# Varying a nanobody against D-ribose pyranase

The target was bacterial D-ribose pyranase: MKEVGMLNAEISYAISRLGHMDEIIICDAGFPIPLGVKTIDISLAPNKPTLVEVLSELLKYFSVERAILADETRKLNPTRFNDIIGLFDKSVEVETISHAELKQRSRSVKAVVRTGDFTAYSNVLLVSGAGSRWYVEER

The starting nanobody, numbered sequentially along its chain, was: EVQLVESGGGVVQPGGSLRLSCVASRITVSTYGWAWYRQTPGNQRDWLATIRKGGKTEYADSVKGRFTVSRDNAKNTVYLQMNSLRPEDTALYYCRDTLYGYWGQGTLVTVSS

Folding the sequences together gives this model.
Amino acid sequence: MKEVGMLNAEISYAISRLGHMDEIIICDAGFPIPLGVKTIDISLAPNKPTLVEVLSELLKYFSVERAILADETRKLNPTRFNDIIGLFDKSVEVETISHAELKQRSRSVKAVVRTGDFTAYSNVLLVSGAGSRWYVEER
Amino acid sequence: EVQLVESGGGVVQPGGSLRLSCVASRITVSTYGWAWYRQTPGNQRDWLATIRKGGKTEYADSVKGRFTVSRDNAKNTVYLQMNSLRPEDTALYYCRDTLYGYWGQGTLVTVSS
């Protein structure tokens, strides 16, 4: 049986299809996911799993160049905001937009992963980027 | 059981310096981010500084330029270097891991003459 790597088959499939600049959202239990967007619902119970648990595992398996959070997360839940940004490598750019704009952007992402997280505004948009294995031929 | 133990607090004069330590057990400091907070009685904990998984640091405006967060992976320890201390820096100081959300017990810093 599979004993290593990303065990969730739907998440594995979704991240395998992400090209450069493609977007995926990891969301809290209440985020309004648009109709027609691929939804991977892994919520089990309140705060199971949390967003930070899912995000930490996910970041082992694909390279992110930019993370986008809501302004409301930084203002209203600064502990959660700082927990999320603490998971990113130094090369990852972090920016914020309004929660309304994040909802609008969710219409065009490749997938949304729903967690059980009950902490308000616990949502992050991840922009897929080239990791350190990509190269330009030296001359 | 995961434990975070802060130390290095004490009484210091205005303009002085202190170095706080947060020793982690049963979790590895290098694998995710860590933050420092402080709290005065009757108030919420205020975020001060974060060191991200990759080592990038972030600071609250109130401490930027005076406080420096760092870590020593060999000692499984996170530090907060506090310089140019002011009476308003008097508080109970906590470290927090960003993944599991554990808090330490806190270490008291008093800035007074």
């Amino acid at each position: 049986m599979k004993e290593v790597g990303m065990l969730n088959a739907e998440i594995s499939y979704a991240i395998s299809r992400l090209g450069h600049m493609d977007e995926i959202i990891i969301c809290d239990a209440g985020f309004p996911i648009p109709l027609g967007v691929k939804t991977i619902d892994i919520s089990l119970a309140p705060n199971k799993p949390t967003l930070v648990e899912v995000l930490s595992e996910l970041l082992k398996y694909f390279s992110v160049e930019r993370a986008i959070l809501a302004d409301e997360t930084r203002k209203l839940n600064p502990t959660r905001f700082n927990d999320i940004i603490g998971l990113f490598d130094k090369s990852v750019e972090v920016e914020t937009i309004s929660h309304a704009e994040l909802k609008q952007r969710s219409r065009s992402v490749k997938a949304v992963v729903r967690t059980g997280d009950f902490t308000a505004y616990s949502n992050v948009l991840l922009v897929s980027g080239a990791g350190s294995r990509w190269y330009v031929e030296e001359r | 059981e995961v434990q975070l133990v802060e130390s290095g607090g004490g009484v210091v004069q205005p303009g002085g310096s202190l170095r706080l330590s947060c020793v982690a057990s049963r979790i590895t400091v290098s694998t995710y981010g860590w933050a420092w907070y402080r709290q005065t009685p009757g108030n919420q904990r205020d975020w001060l500084a974060t060191i991200r998984k990759g080592g990038k640091t972030e600071y609250a405006d109130s401490v930027k330029g005076r406080f420096t967060v760092s870590r020593d992976n060999a000692k499984n320890t996170v530090y907060l270097q506090m310089n140019s201390l002011r009476p308003e820096d008097t508080a109970l100081y906590y470290c927090r891991d960003t993944l599991y959300g554990y808090w330490g017990q806190g270490t008291l810093v008093t800035v007074s003459s």

Every structure and outcome here was computed rather than measured, with each design judged at its predicted interface.

## K56S

The first mutant put serine in place of Lys56, a residue in the binder's CDR2 loop that rested against the target's Lys90. It ranked lower than the starting design. No reliable bound arrangement emerged, so we can only infer that serine was too short to keep that contact. The starting sequence remained the working design.

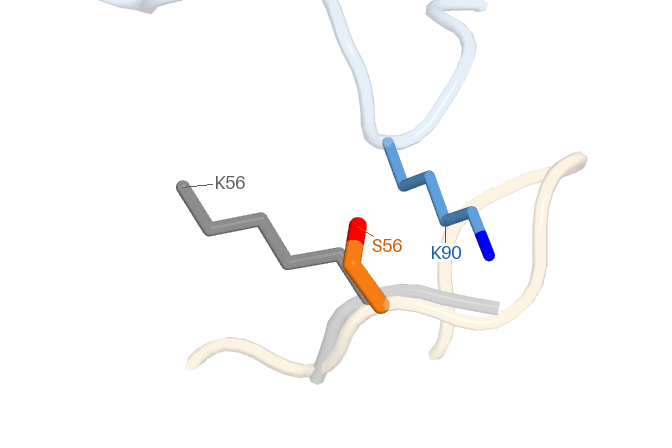
K56S is shown beside target Lys90, with the old side chain in gray, the new one in orange and the target in blue. The close-ups each come from a single predicted structure, whose polar contacts are dashed; the description keeps to bonds found in a majority of the models.

## T98K

Over in the binder's CDR3, Thr98 lay against Asp83 and Gly86 of a target helix. With lysine there, the mutant ranked far worse, and its position on the target was uncertain. A positive charge near an aspartate may sound attractive, but this long side chain probably lacked room so close to the helix.

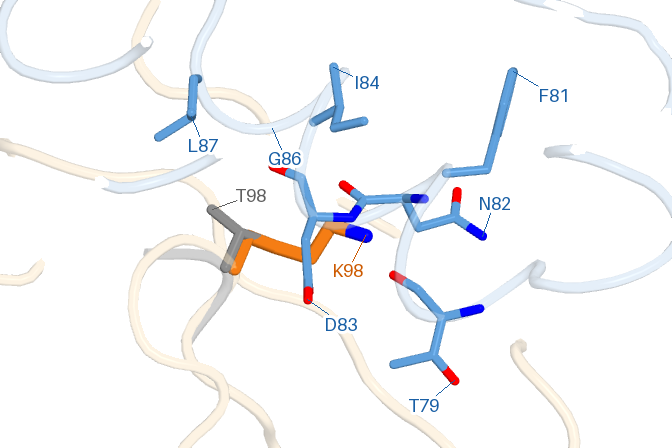
T98K is overlaid on the earlier design's pose, near target Asn82, Asp83, Gly86 and Leu87.

## K56R

Back in CDR2, the lysine touching target Lys90 became arginine. This mutant outperformed the starting design in silico. Arg56 still leaned on Lys90, and it added a hydrogen bond to that residue's backbone and a salt bridge with target Glu93. Arginine's longer reach and broad guanidinium group likely let it serve both partners at once. K56R was carried forward in the working design.

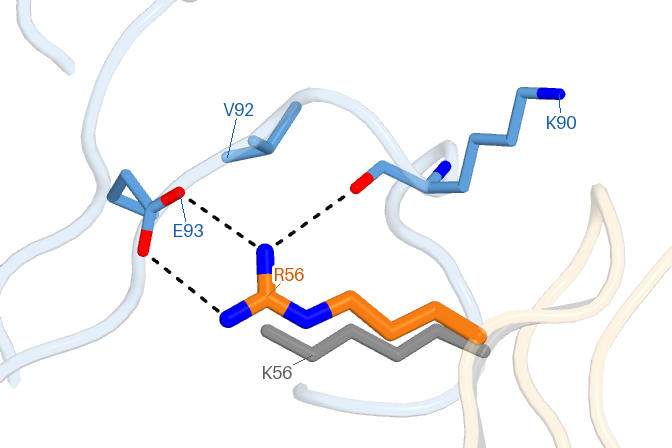
K56R is shown with target Lys90, Val92 and Glu93.

## G33L

Gly33, in the binder's CDR1, shared a backbone-to-backbone hydrogen bond with target Gly86. Leucine in its place ranked far below the working design. The complex could not be modelled with confidence. Where two backbones come this close, a branched side chain may well push them apart.

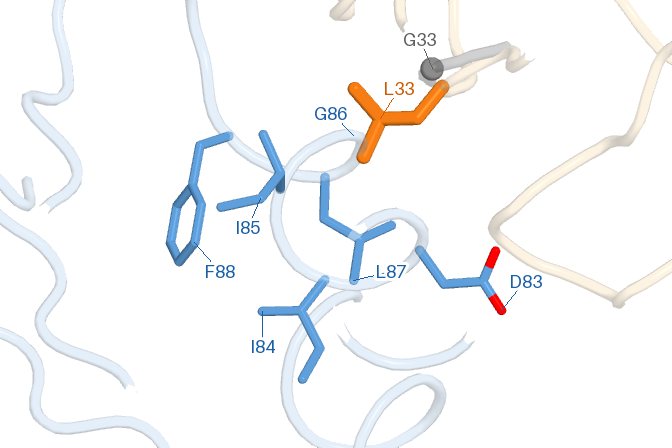
G33L is superimposed on the earlier design's pose, alongside target Asp83 through Phe88.

## G33E

Glutamate offered a flexible, charged side chain at the same glycine opposite target Gly86. The mutant was predicted to bind much more weakly, and no dependable placement was found. Crowding was again plausible, perhaps compounded by repulsion from the target's nearby Asp83.

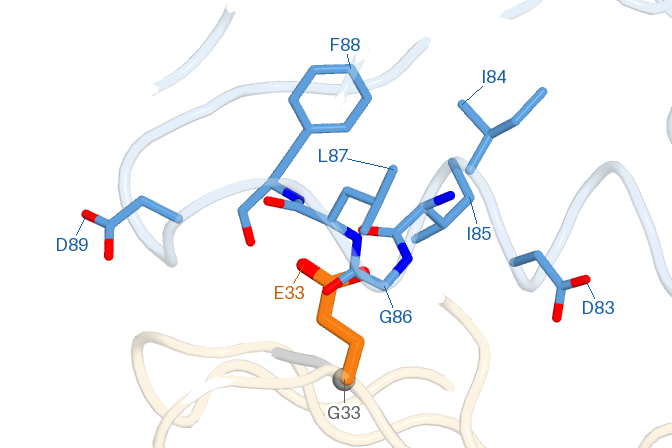
G33E is laid over the earlier design's pose, with target Asp83 through Asp89.

## R52Y

In the working design, Arg52 of CDR2 lay against target Ile85 and hydrogen-bonded to the backbones of target Asp89 and Val92. Exchanging it for tyrosine sent the design far down the ranking, with no trustworthy geometry to inspect. An aromatic ring might cover isoleucine, but a lone hydroxyl probably could not replace arginine's spread of hydrogen-bond donors.

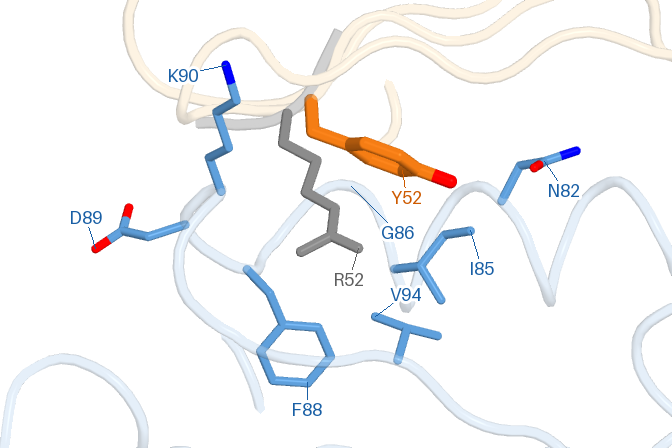
R52Y appears among target residues including Ile85, Asp89 and Val94.

## G54S

The binder's Gly54, also in CDR2, only grazed target Asp89 and Lys90. The serine mutant underperformed by a wide margin in silico. Yet Ser54 settled against both residues and hydrogen-bonded to the Lys90 backbone, while binder Arg52 picked up a contact with target Gly86. These gains did not explain the result, a reminder that extra contacts need not make a better design.

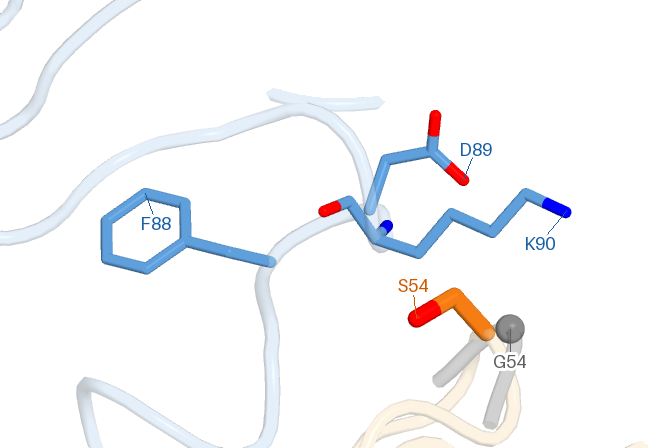
G54S is shown with target Phe88, Asp89 and Lys90.

## G54Y

What about a large aromatic residue where Gly54 brushed target Asp89 and Lys90? Tyrosine ranked far worse than the working design. It yielded no convincing complex, so the cause stayed open, although this particular ring may have fitted poorly against the target's loop.

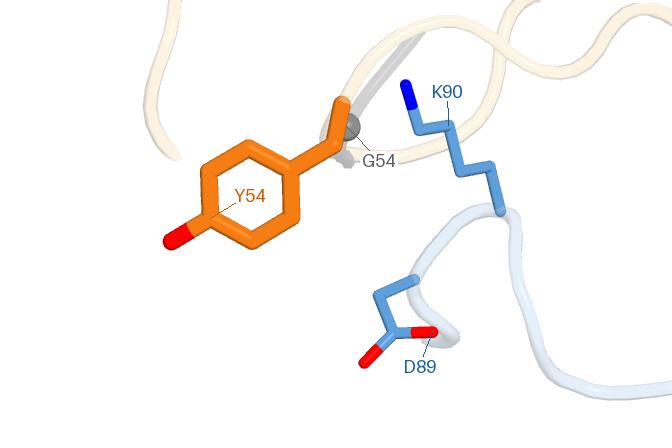
G54Y is shown beside target Asp89 and Lys90.

## R52K

Lysine kept the positive charge of binder Arg52, the residue spanning target Ile85 and the backbones of Asp89 and Val92. Predicted binding was far weaker, and the binder's placement was unresolved. Charge alone was apparently insufficient; the site likely depended on the flat guanidinium group, which donates hydrogen bonds across a wider span than lysine's amine.

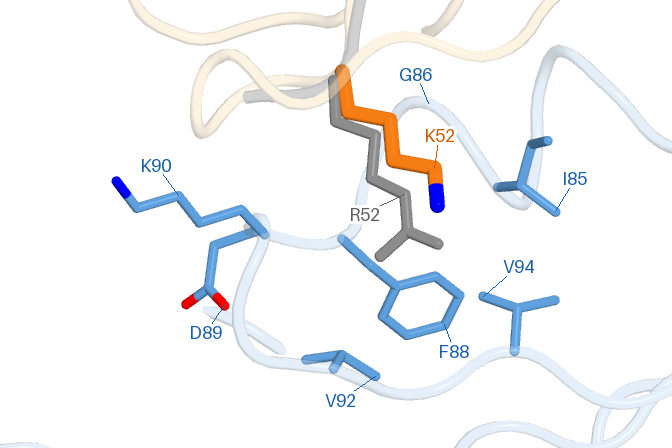
R52K is shown near target Ile85, Asp89, Val92 and their neighbours.

## R52P

Proline was then substituted for that same arginine, with its hold on target Ile85 and the adjoining loop. This mutant ranked much lower and gave no reliable model of the complex. Proline has neither the reach nor the donors for those contacts, and its ring may also have distorted CDR2.

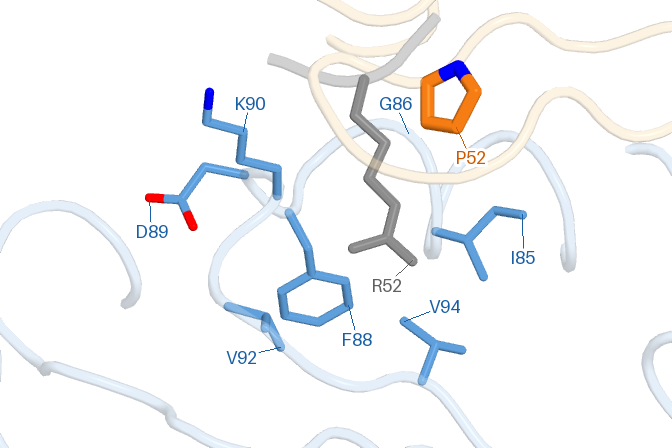
R52P is drawn with target residues including Ile85, Asp89 and Val92.

## G54N

Asparagine, which often stands in for glycine in tight turns, replaced binder Gly54 at the fringe of target Asp89 and Lys90. The design ranked far lower. With no well-defined bound structure, there were no contacts to explain why, and asparagine's general suitability for turns was evidently not enough.

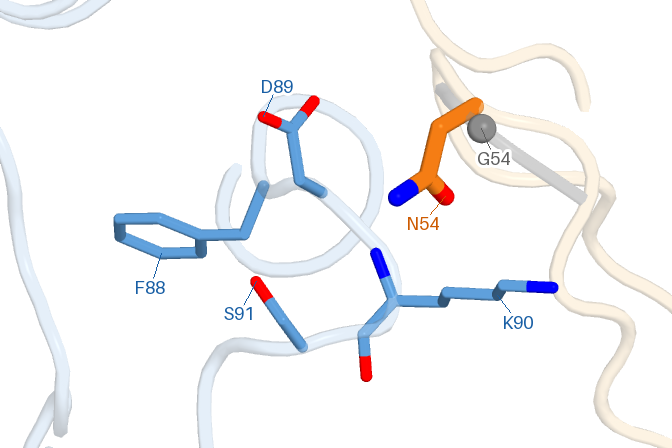
G54N is shown with target Phe88, Asp89, Lys90 and Ser91.

## G33A

Alanine added just a methyl group to binder Gly33, the backbone partner of target Gly86. It underperformed heavily in silico and could not be placed securely on the target. Taken with leucine and glutamate, this suggested that the position tolerated no side chain, either for lack of space or because the backbone needed glycine's freedom.

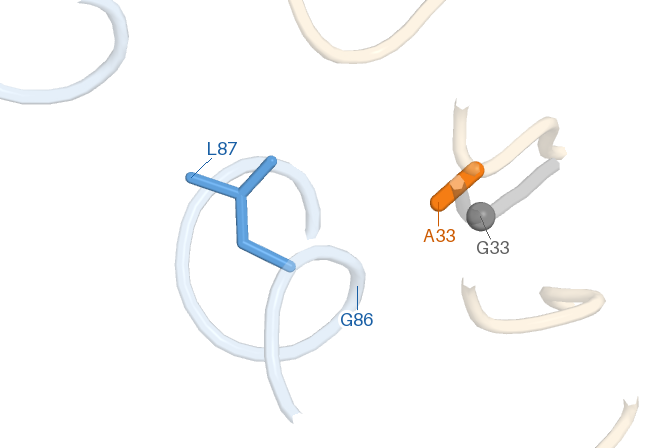
G33A is shown next to target Gly86 and Leu87.

## T98S

Serine removed a methyl group from Thr98, the CDR3 residue sitting against target Asp83 and Gly86. The mutant ranked higher than the working design. Ser98 kept both contacts, although the binder's neighbouring Leu99 lost touch with target Leu87. The contacts alone did not explain the gain, but together with the lysine result it suggested that a small residue sat more comfortably against this helix. T98S joined K56R in the working design.

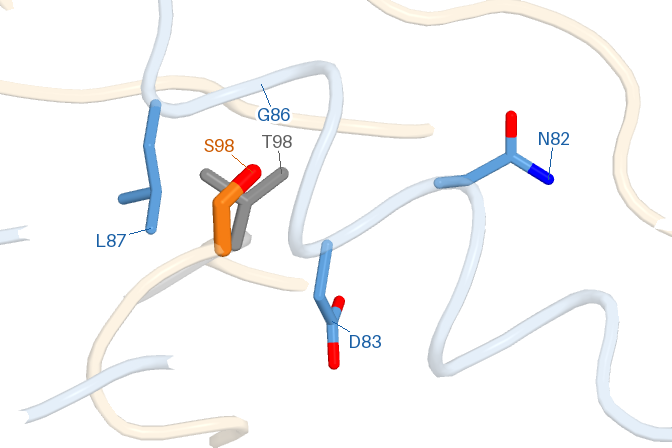
T98S is shown with target Asn82, Asp83, Gly86 and Leu87.

## T50W

Thr50, in the binder's CDR2, made only glancing contact with target Asn82 and Gly86. With tryptophan there, the design was predicted to bind more weakly. The indole did press against target Asn82 and Ile85, but binder Tyr37 came away from target Thr79, and binder Lys53 traded its backbone hydrogen bond with target Gly86 for one with Lys90. The bulky ring seemed to have shifted the binder, gaining local packing at the expense of established contacts.

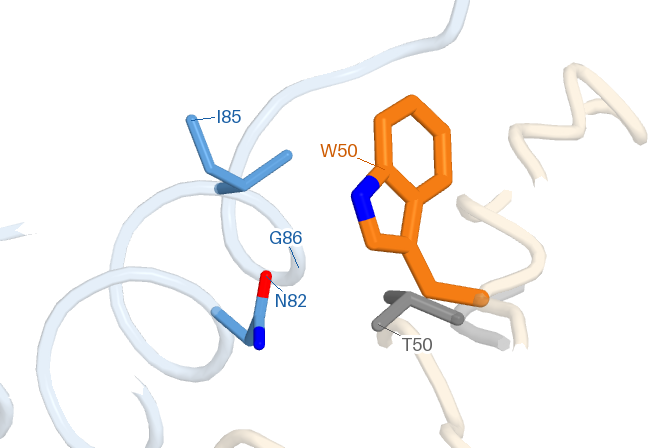
T50W appears with target Asn82, Ile85 and Gly86.

## G54H

Histidine went in at binder Gly54, which by now skimmed target Phe88 as well as Asp89 and Lys90. The mutant ranked about level with the working design and was not carried forward. His54 hydrogen-bonded to Asp89 and rested on Lys90, while binder Arg52 lost its contact with target Ile85, so gain and loss may have cancelled. Glycine was therefore not indispensable, and size alone could not account for the earlier results here, though only histidine was tried with T98S present.

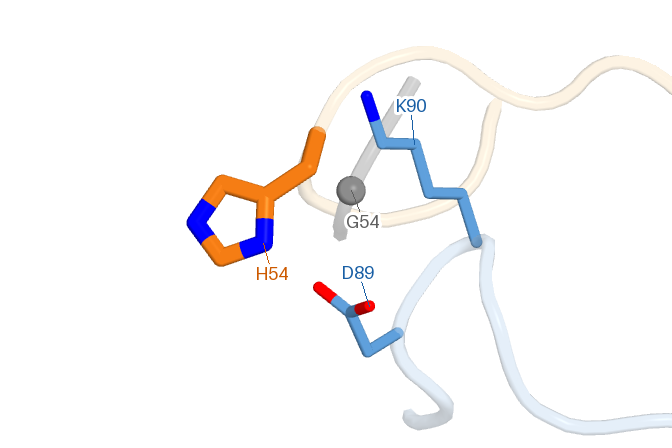
G54H is drawn beside target Asp89 and Lys90.

## R56Y

Tyrosine took the place of binder Arg56, which lay along target Lys90, bonded to its backbone and paired with target Glu93. The result ranked far worse. Tyr56 preserved the packing against Lys90 but made neither the hydrogen bond nor the salt bridge. Those polar interactions, then, were probably the main source of arginine's advantage.

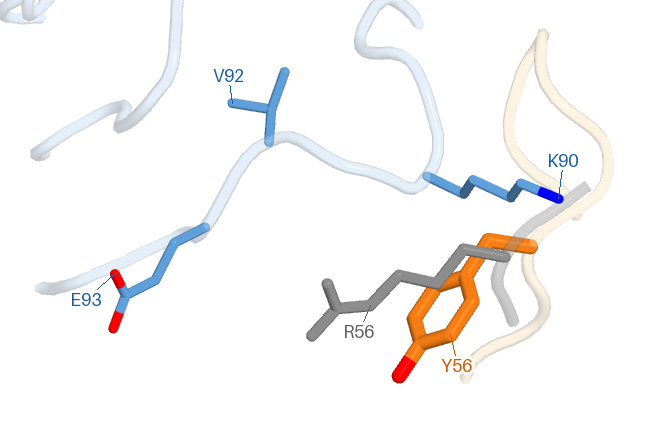
R56Y is shown with target Lys90, Val92 and Glu93.

## D97W

Asp97, in the binder's CDR3, hardly reached target Asp83. Replacing it with tryptophan produced a mutant that ranked much lower. Trp97 found no consistent partner on the target, so the interface contacts offered little explanation. Perhaps the aspartate helped to shape CDR3, or the large ring disturbed that loop.

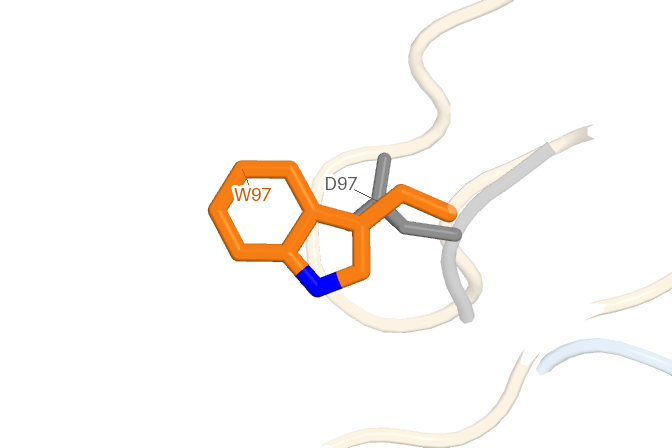
D97W is shown with no target residue near enough to be drawn.

## K56R/T98S

The best design overall was K56R/T98S, which ranked far higher than the start and had a confidently predicted interface. Its sequence was: EVQLVESGGGVVQPGGSLRLSCVASRITVSTYGWAWYRQTPGNQRDWLATIRKGGRTEYADSVKGRFTVSRDNAKNTVYLQMNSLRPEDTALYYCRDSLYGYWGQGTLVTVSS

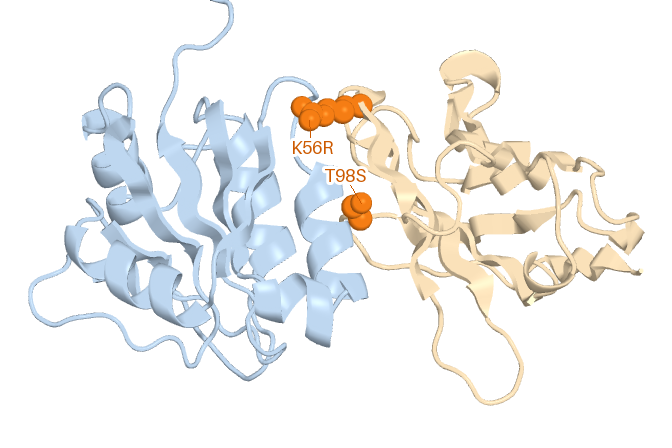
The whole complex is shown with the target in pale blue, the binder in pale orange and the K56R/T98S side chains as orange spheres.

So what did this target want from a binder? Along its loop and strand from Asp89 to Glu93, the predictions favored arginine at binder positions 52 and 56. Arg52 combined packing against target Ile85 with hydrogen bonds to the Asp89 and Val92 backbones, while Arg56 engaged target Lys90 and Glu93. Even lysine ranked lower at both positions.

Against the target's helix, the predictions favored small binder residues: glycine at 33, whose backbone met target Gly86, and serine at 98, against target Asp83 and Gly86. Around them, binder Lys53 made a backbone hydrogen bond with target Gly86, and binder Arg96 formed a salt bridge with target Asp83 and touched Thr79. From the framework, Tyr37 also met target Thr79, and Trp47 packed against and hydrogen-bonded to target Asn82. Binder Leu99 ended up against target Ser56. These supporting positions were never varied, so their best side chains remained unknown.

The predictions argued against adding a side chain at binder position 33, giving up either CDR2 arginine, or placing tryptophan at 50 or 97 or lysine at 98. At 54, only histidine matched glycine among the residues tried. Above all, they favored a close fit to the helix and long hydrogen-bond donors reaching the loop beside it, without added bulk that displaced existing contacts.